Client: The target is the YCII-related domain-containing protein from Lactococcus allomyrinae.

Target sequence: MLRFCFEQDWSGLSAPDSIFERKTMITILLYTIGENVTREQIMSVFPRHKAWVDQFVDEQKIMGIGTFADPLKDGAMGLFPNMELAEEFVARDPFVKEGIVTKVKLKEWAGQFFTSIVR

Starting minibinder: MSFAEEIIESLDEEDIEELMEIYERMQEARQRGDREALEELYSEVFLFILRQASRQGEGDREVVIEPGYRRFIRDFMRLFEEHVERRQ

Structure prediction before any mutation:
């Protein structure tokens, strides 16, 4: 398993069974909803936020998005190919600009996604 | 020291030049009443802040946006303006 710590050639199209894989950093975005923000405020801004998300999805700039089980308490999370795309998303997100989101955290994650899903 | 002050104190000359260009465009847009341009320039300032925040922790950035997005940006730019004036 030490081979996974070395530089490896990785293309996202390469099968993960290559012993020379390179780690790919992704960026995790964490949003915190303001403590005085109401569901009504969120719903009023949501159409503009969704349009912004849809643009990122259409341009293939975002890997995933979702809320935690209690989003007013625990917020939401997004996954991006790199820090620059996450920053661009945050900077023009209507949820940030209209005060729905009051804290933003960006973290780099060196991880691996498994493609085999049994359902 | 506040988060905004820490960012501003850490700026090198290239960063100061970049933010001065944004500041000047904001003043021009405000003067002509161009709200759409101002909204874009607010986004450019926030993008600048996000990028600078990485200097506090490699690959881990946190920004608290209080009391509100536009107030946060205006307060940041006021502190920046004061910082530049002190350097003259």
């Amino acid at each position: 398993m030490l081979r996974f710590c070395f530089e490896q050639d990785w293309s996202g199209l390469s099968a993960p069974d290559s012993i020379f894989e390179r780690k790919t950093m992704i960026t995790i975005l964490l949003y915190t909803i303001g403590e005085n923000v109401t569901r009504e405020q969120i719903m009023s801004v949501f159409p503009r936020h969704k349009a912004w998300v849809d643009q990122f999805v259409d341009e293939q700039k975002i890997m995933g998005i979702g809320t935690f089980a209690d989003p007013l308490k625990d917020g939401a999370m997004g996954l991006f190919p790199n820090m620059e795309l996450a920053e661009e998303f945050v900077a023009r997100d209507p949820f940030v600009k209209e005060g729905i989101v009051t804290k933003v955290k960006l973290k780099e994650w060196a991880g691996q996604f498994f493609t085999s899903i049994v359902r | 020291m506040s988060f905004a002050e820490e960012i501003i104190e850490s700026l090198d000359e290239e960063d100061i030049e970049e933010l001065m260009e944004i500041y000047e465009r904001m003043q021009e847009a405000r003067q002509r009443g161009d709200r759409e341009a101002l909204e874009e320039l607010y986004s450019e300032v926030f993008l600048f802040i996000l990028r600078q925040a990485s200097r506090q922790g490699e690959g881990d950035r946190e920004v608290v946006i209080e009391p509100g997005y536009r107030r946060f940006i205006r307060d940041f730019m006021r502190l920046f303006e004061e910082h530049v004036e002190r350097r003259q």

Consultant: All structures here are computer models, and the effects on binding are predicted from them, not measured.

Client: How do L50F, R61H and V63M together alter the way the binder recognises the target?

Consultant: Predicted recognition worsens sharply. In binder helix 3, Leu50 rests against target Glu87 and Val90, and phenylalanine also reaches target Val104 and Leu106. In the binder's strand, His61 and Met63 keep the backbone hydrogen bonds to target Leu106 and Val104. This mutant cannot tell us which change is responsible.

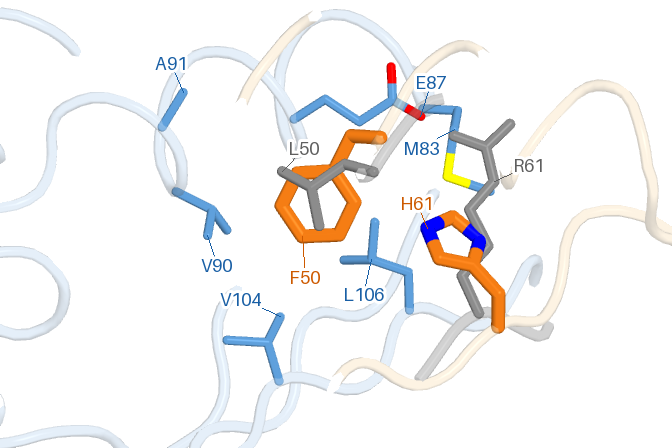
L50F and R61H near target Glu87, Val90, Val104 and Leu106, with old side chains gray, new ones orange and target residues blue. These views use one predicted model apiece and draw its polar contacts as dashes; only those that persist from model to model count as bonds in the text.

Client: How does L50F alone stack up against the starting design?

Consultant: Far behind it in predicted binding. The ring again reaches target Val104 and Leu106, this time keeping Val90 but leaving Glu87. This change alone is enough for a large loss, perhaps because the space between the target's helix and strand fits leucine better than a rigid ring.

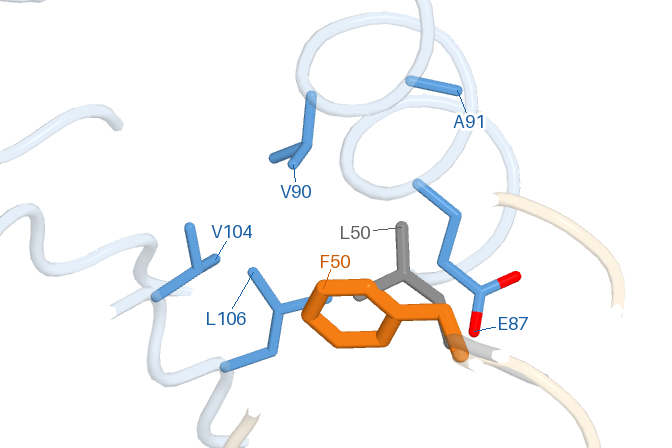
L50F with target Glu87, Val90, Val104 and Leu106.

Client: Does R51L disrupt the binder's association with the target?

Consultant: Yes, association is predicted to weaken. Arg51 in binder helix 3 forms a salt bridge with target Glu87, whereas leucine can only lie against it. Losing that charge pairing probably outweighs a new bridge between binder Asp60 and target Lys107.

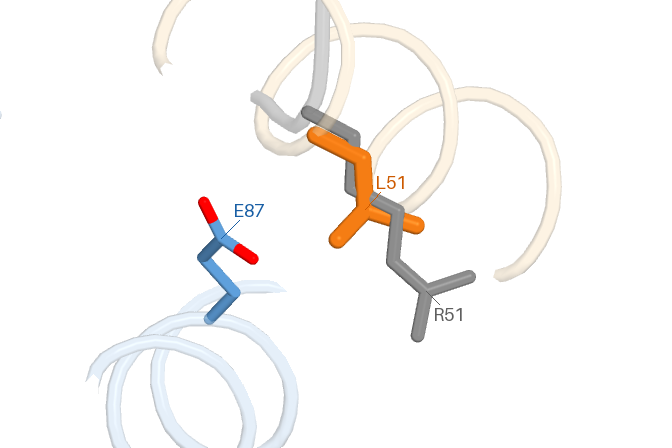
R51L beside target Glu87.

Client: Would L47F help or hurt the interaction?

Consultant: Neither, really, in the predictions. Leu47 in binder helix 3 touches target Glu87 and Ala91, and phenylalanine adds Glu88. A larger hydrophobic group may have little to gain on such an acidic stretch.

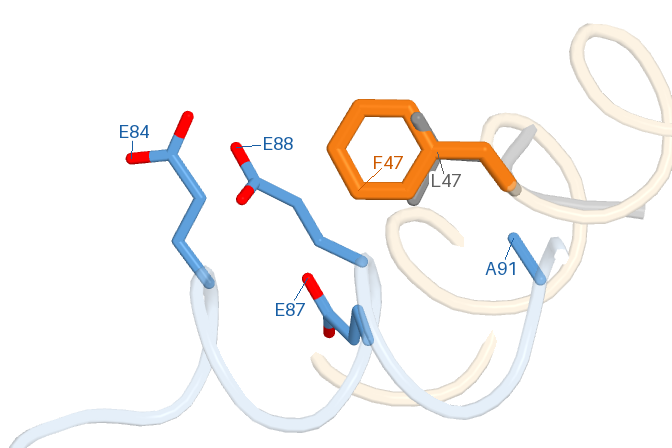
L47F with target Glu84, Glu87, Glu88 and Ala91.

Client: What do E40H, E44V and E62D do to recognition?

Consultant: It is predicted to worsen. In binder helix 3, position 40 loses its salt bridge to target Arg92, and position 44 its faint contact there. Nearby Ser43 loses its hydrogen bonds to target Ala91 and Lys97. On the binder's strand, Asp62 keeps the bridge to target Lys105 and adds one to Lys103. The damage may lie mostly along the helix, though the changes aren't separated.

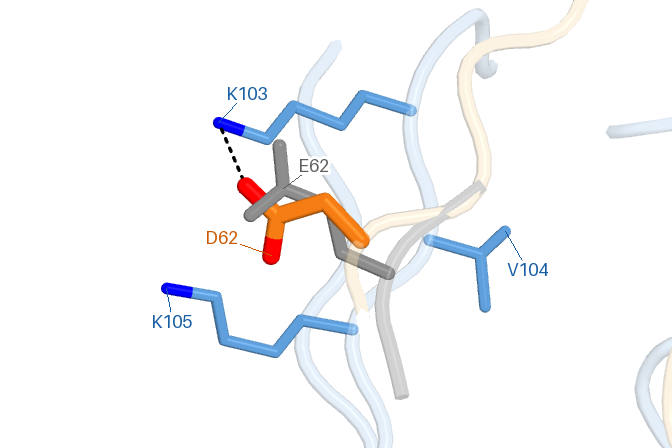
E62D with target Lys103, Val104 and Lys105.

Client: How does the Y69Q mutant compare with the working design, still our starting sequence?

Consultant: Roughly level on computed binding. Tyr69 in binder helix 4 lies against target Val96 and Lys97. Glutamine leaves Val96 but hydrogen-bonds to the backbone of target Ala91. Elsewhere, binder Glu39 and Ser43 lose contacts while Phe46, Asp60 and Ile65 gain some, so the effects may cancel.

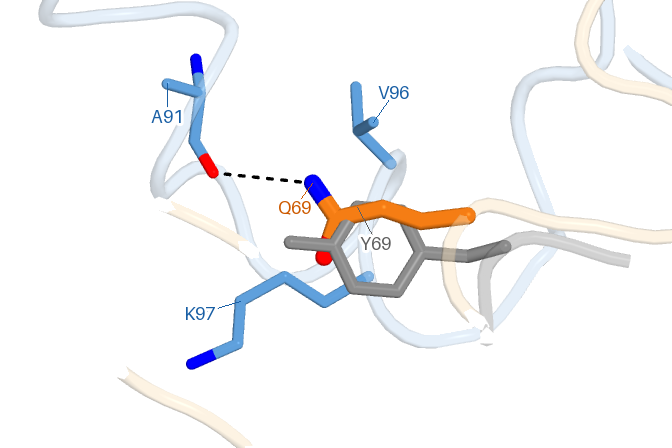
Y69Q with target Ala91, Val96 and Lys97.

Client: Does Y69F disrupt association?

Consultant: No, the prediction is that it promotes association, and Y69F enters the working design. Phenylalanine covers target Val96 and Lys97 as tyrosine does. Removing the hydroxyl may suit the valine and the hydrocarbon stem of the lysine. Among several shifts nearby, binder Arg70 gains a salt bridge to target Glu98, which could also contribute.

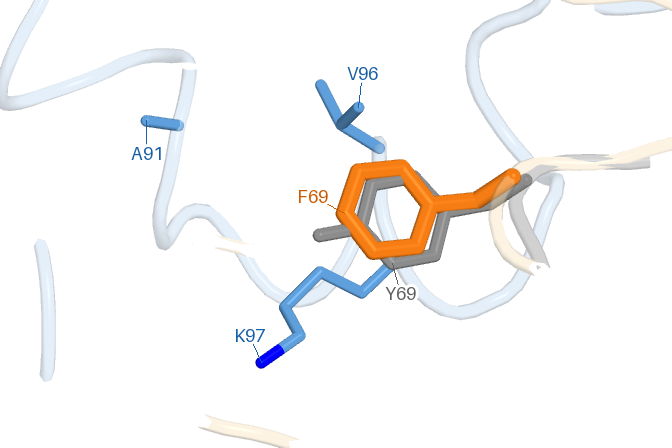
Y69F with target Ala91, Val96 and Lys97.

Client: Would combining E40I, S43A and E44G help or hurt?

Consultant: Hurt, and badly, by the predictions. Binder Ile40 cannot keep the salt bridge to target Arg92, and Ala43 lacks the hydroxyl for serine's hydrogen bonds to target Ala91 and Lys97. Binder Glu39 also loses its backbone hydrogen bond to that lysine. Position 44 has little contact to lose, but glycine could loosen the binder's helix.

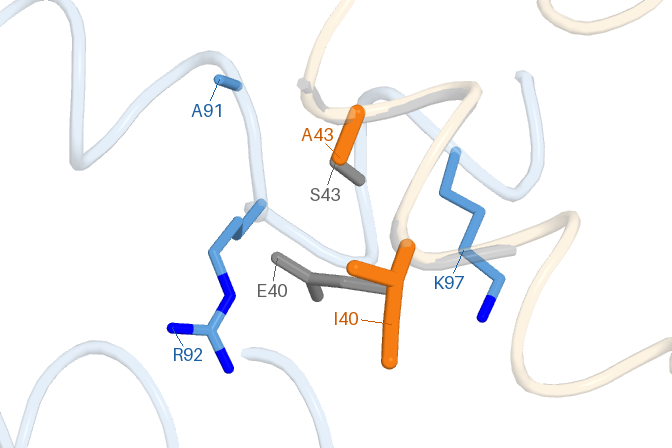
S43A and E40I with target Ala91, Arg92 and Lys97.

Client: How do E39D, L47E and R61F alter recognition?

Consultant: Modelled recognition improves, and all three join Y69F in the working design. Binder Asp39 holds target Lys97 as glutamate does. Binder Glu47 keeps leucine's contacts, touches target Glu88 and forms a salt bridge with target Arg92. Binder Phe61 retains the backbone bond to target Leu106 and settles against that leucine and target Met83. Both the charge pair and the hydrophobic contact are plausible gains, but neither is isolated.

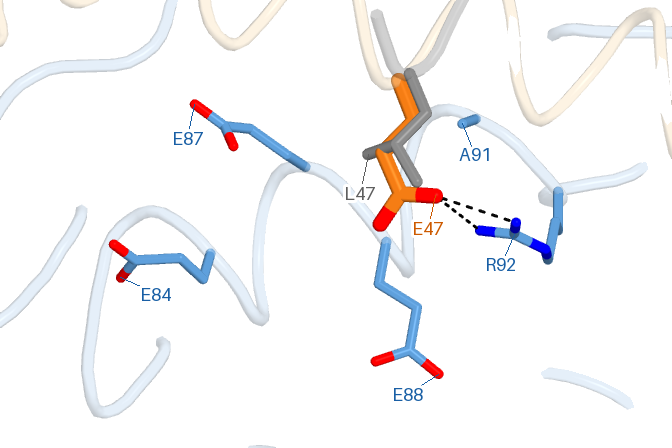
L47E with target Glu87, Glu88, Ala91 and Arg92.

Client: Where does the E40D mutant stand against this working design?

Consultant: About level in predicted binding. The shorter aspartate loses the salt bridge to target Arg92, and binder Ser43 slips away from that arginine too. The bridge seems dispensable here, possibly because binder Glu47 now pairs with the same residue.

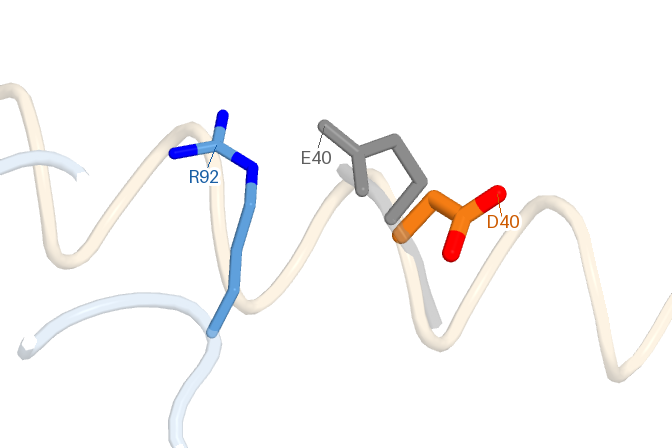
E40D beside target Arg92.

Client: Do S43W, E58N and F69V disrupt association?

Consultant: Yes, severely, in the model. Binder Trp43 leans on target Arg92 and Lys97 but gives up both of serine's hydrogen bonds, and binder Asp39 loses its hold on that lysine. Binder Val69 still touches target Val96 and Lys97, while loop position 58 only grazes target Glu108 either way. Crowding at 43 and a smaller side chain at 69 could each contribute.

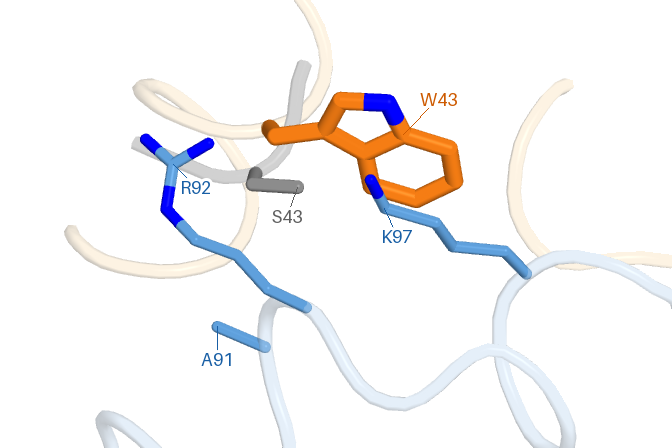
S43W with target Ala91, Arg92 and Lys97.

Client: Would D60P help or hurt the interaction?

Consultant: Neither is expected. At the start of the binder's strand, proline stays against target Lys107 but drops aspartate's salt bridges to it and to Lys105. The backbone bond from binder Gly59 to target Glu108 goes too. The contacts don't explain why these losses cost so little.

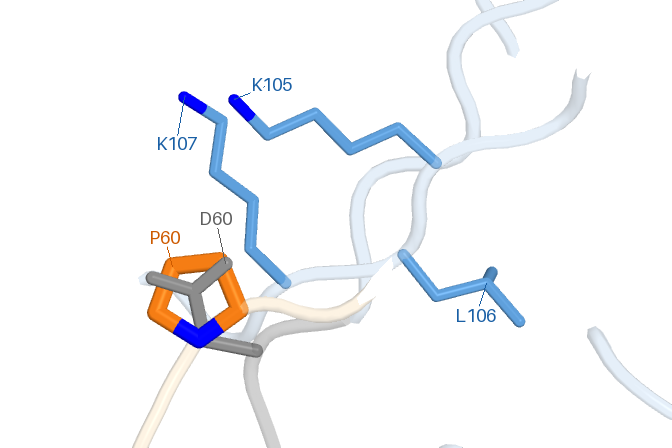
D60P with target Lys105, Leu106 and Lys107.

Client: How does recognition respond to S43G, V63F and F69A?

Consultant: It is predicted to become far worse. Binder Gly43 loses serine's hydrogen bonds, and Ala69 hardly reaches target Val96 and Lys97, which the ring covers. Binder Phe63 keeps the backbone bond to target Val104, though Phe61 parts from target Met83. Trimming two side chains around target Lys97 is a likely cause, but added bulk at 63 may matter too.

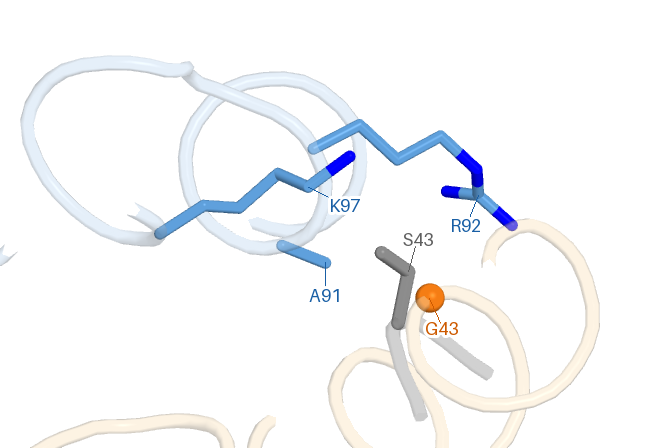
S43G with target Ala91, Arg92 and Lys97.

Client: How does R51E stack up against the working design?

Consultant: Roughly level on modelled binding, despite the reversed charge. In this design binder Arg51 only brushes target Glu87, as does the glutamate. Unlike R51L in the starting design, this change has no salt bridge to break, which may explain the difference.

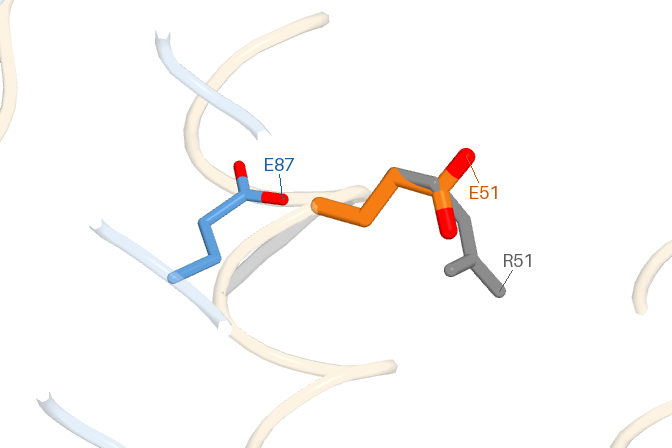
R51E beside target Glu87.

Client: Does D39V disrupt association?

Consultant: No, predicted association is essentially unaffected. Binder Asp39 has a salt bridge and a backbone hydrogen bond to target Lys97, while valine scarcely meets it. Exposed polar pairs compete with water, so perhaps these add little.

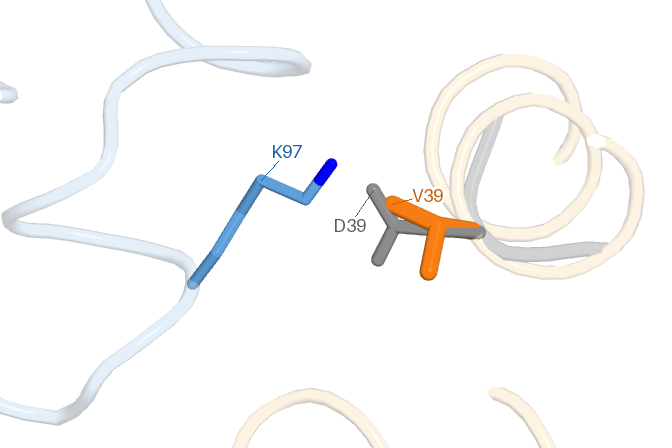
D39V beside target Lys97.

Client: Would E44D help or hurt?

Consultant: Neither, as computed. Binder Glu44 only skims target Arg92, and aspartate forms a salt bridge with it. That arginine already pairs with binder Glu40 and Glu47, so another acid may be redundant.

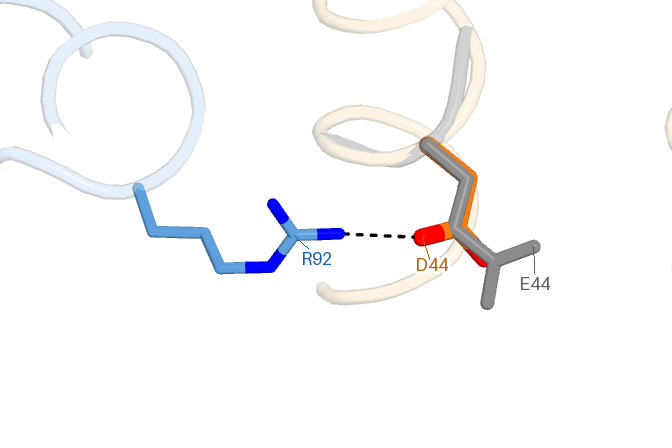
E44D beside target Arg92.

Client: How do D39E, G59D and F69E alter recognition?

Consultant: Predicted recognition worsens greatly. Binder Glu39 keeps aspartate's bonds to target Lys97, and Asp59 in the binder's loop keeps the backbone bond to target Glu108 while adding contact with it. Binder Glu69 gains a salt bridge to target Lys97 but leaves Val96. A charge may be a poor substitute for the ring there, although losing glycine's flexibility at 59 could also hurt.

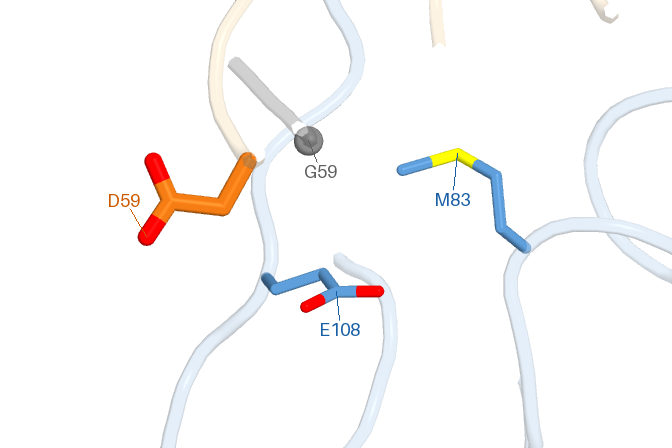
G59D with target Met83 and Glu108.

Client: Which design comes out best overall?

Consultant: The one carrying E39D, L47E, R61F and Y69F. It is predicted to bind far better than the start, and its interface is modelled with confidence.

Final sequence: MSFAEEIIESLDEEDIEELMEIYERMQEARQRGDREALDELYSEVFEFILRQASRQGEGDFEVVIEPGFRRFIRDFMRLFEEHVERRQ

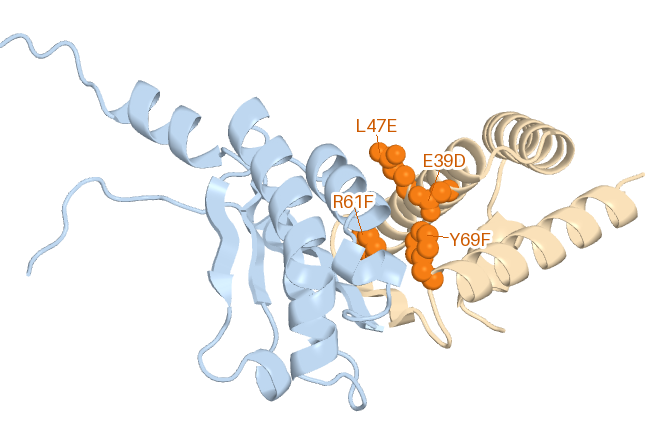
The whole final complex, with the target pale blue, the binder pale orange and side chains that differ from the start as orange spheres.

Client: What does this target want from a binder?

Consultant: The predictions favor a strand whose backbone pairs through binder positions 61, 63 and 65 with target Leu106, Val104 and Thr102, beside a helix that sets binder Phe46 and Leu50 against target Val90. The clearest single gain is phenylalanine at binder 69, over target Val96 and Lys97. Glutamate at binder 47, facing target Arg92, and phenylalanine at binder 61, facing target Met83 and Leu106, are favored as a group with binder Asp39.

They also appear to favor a small hydrogen-bonding serine at binder 43. Every mutant replacing it fares far worse, as do those with valine, alanine or glutamate at 69, though all carry other changes. The predictions argue against phenylalanine at binder 50, and against leucine at 51 where arginine bridges to target Glu87. Individual salt bridges from binder 39, 40, 44 and 60 make little predicted difference to the final design.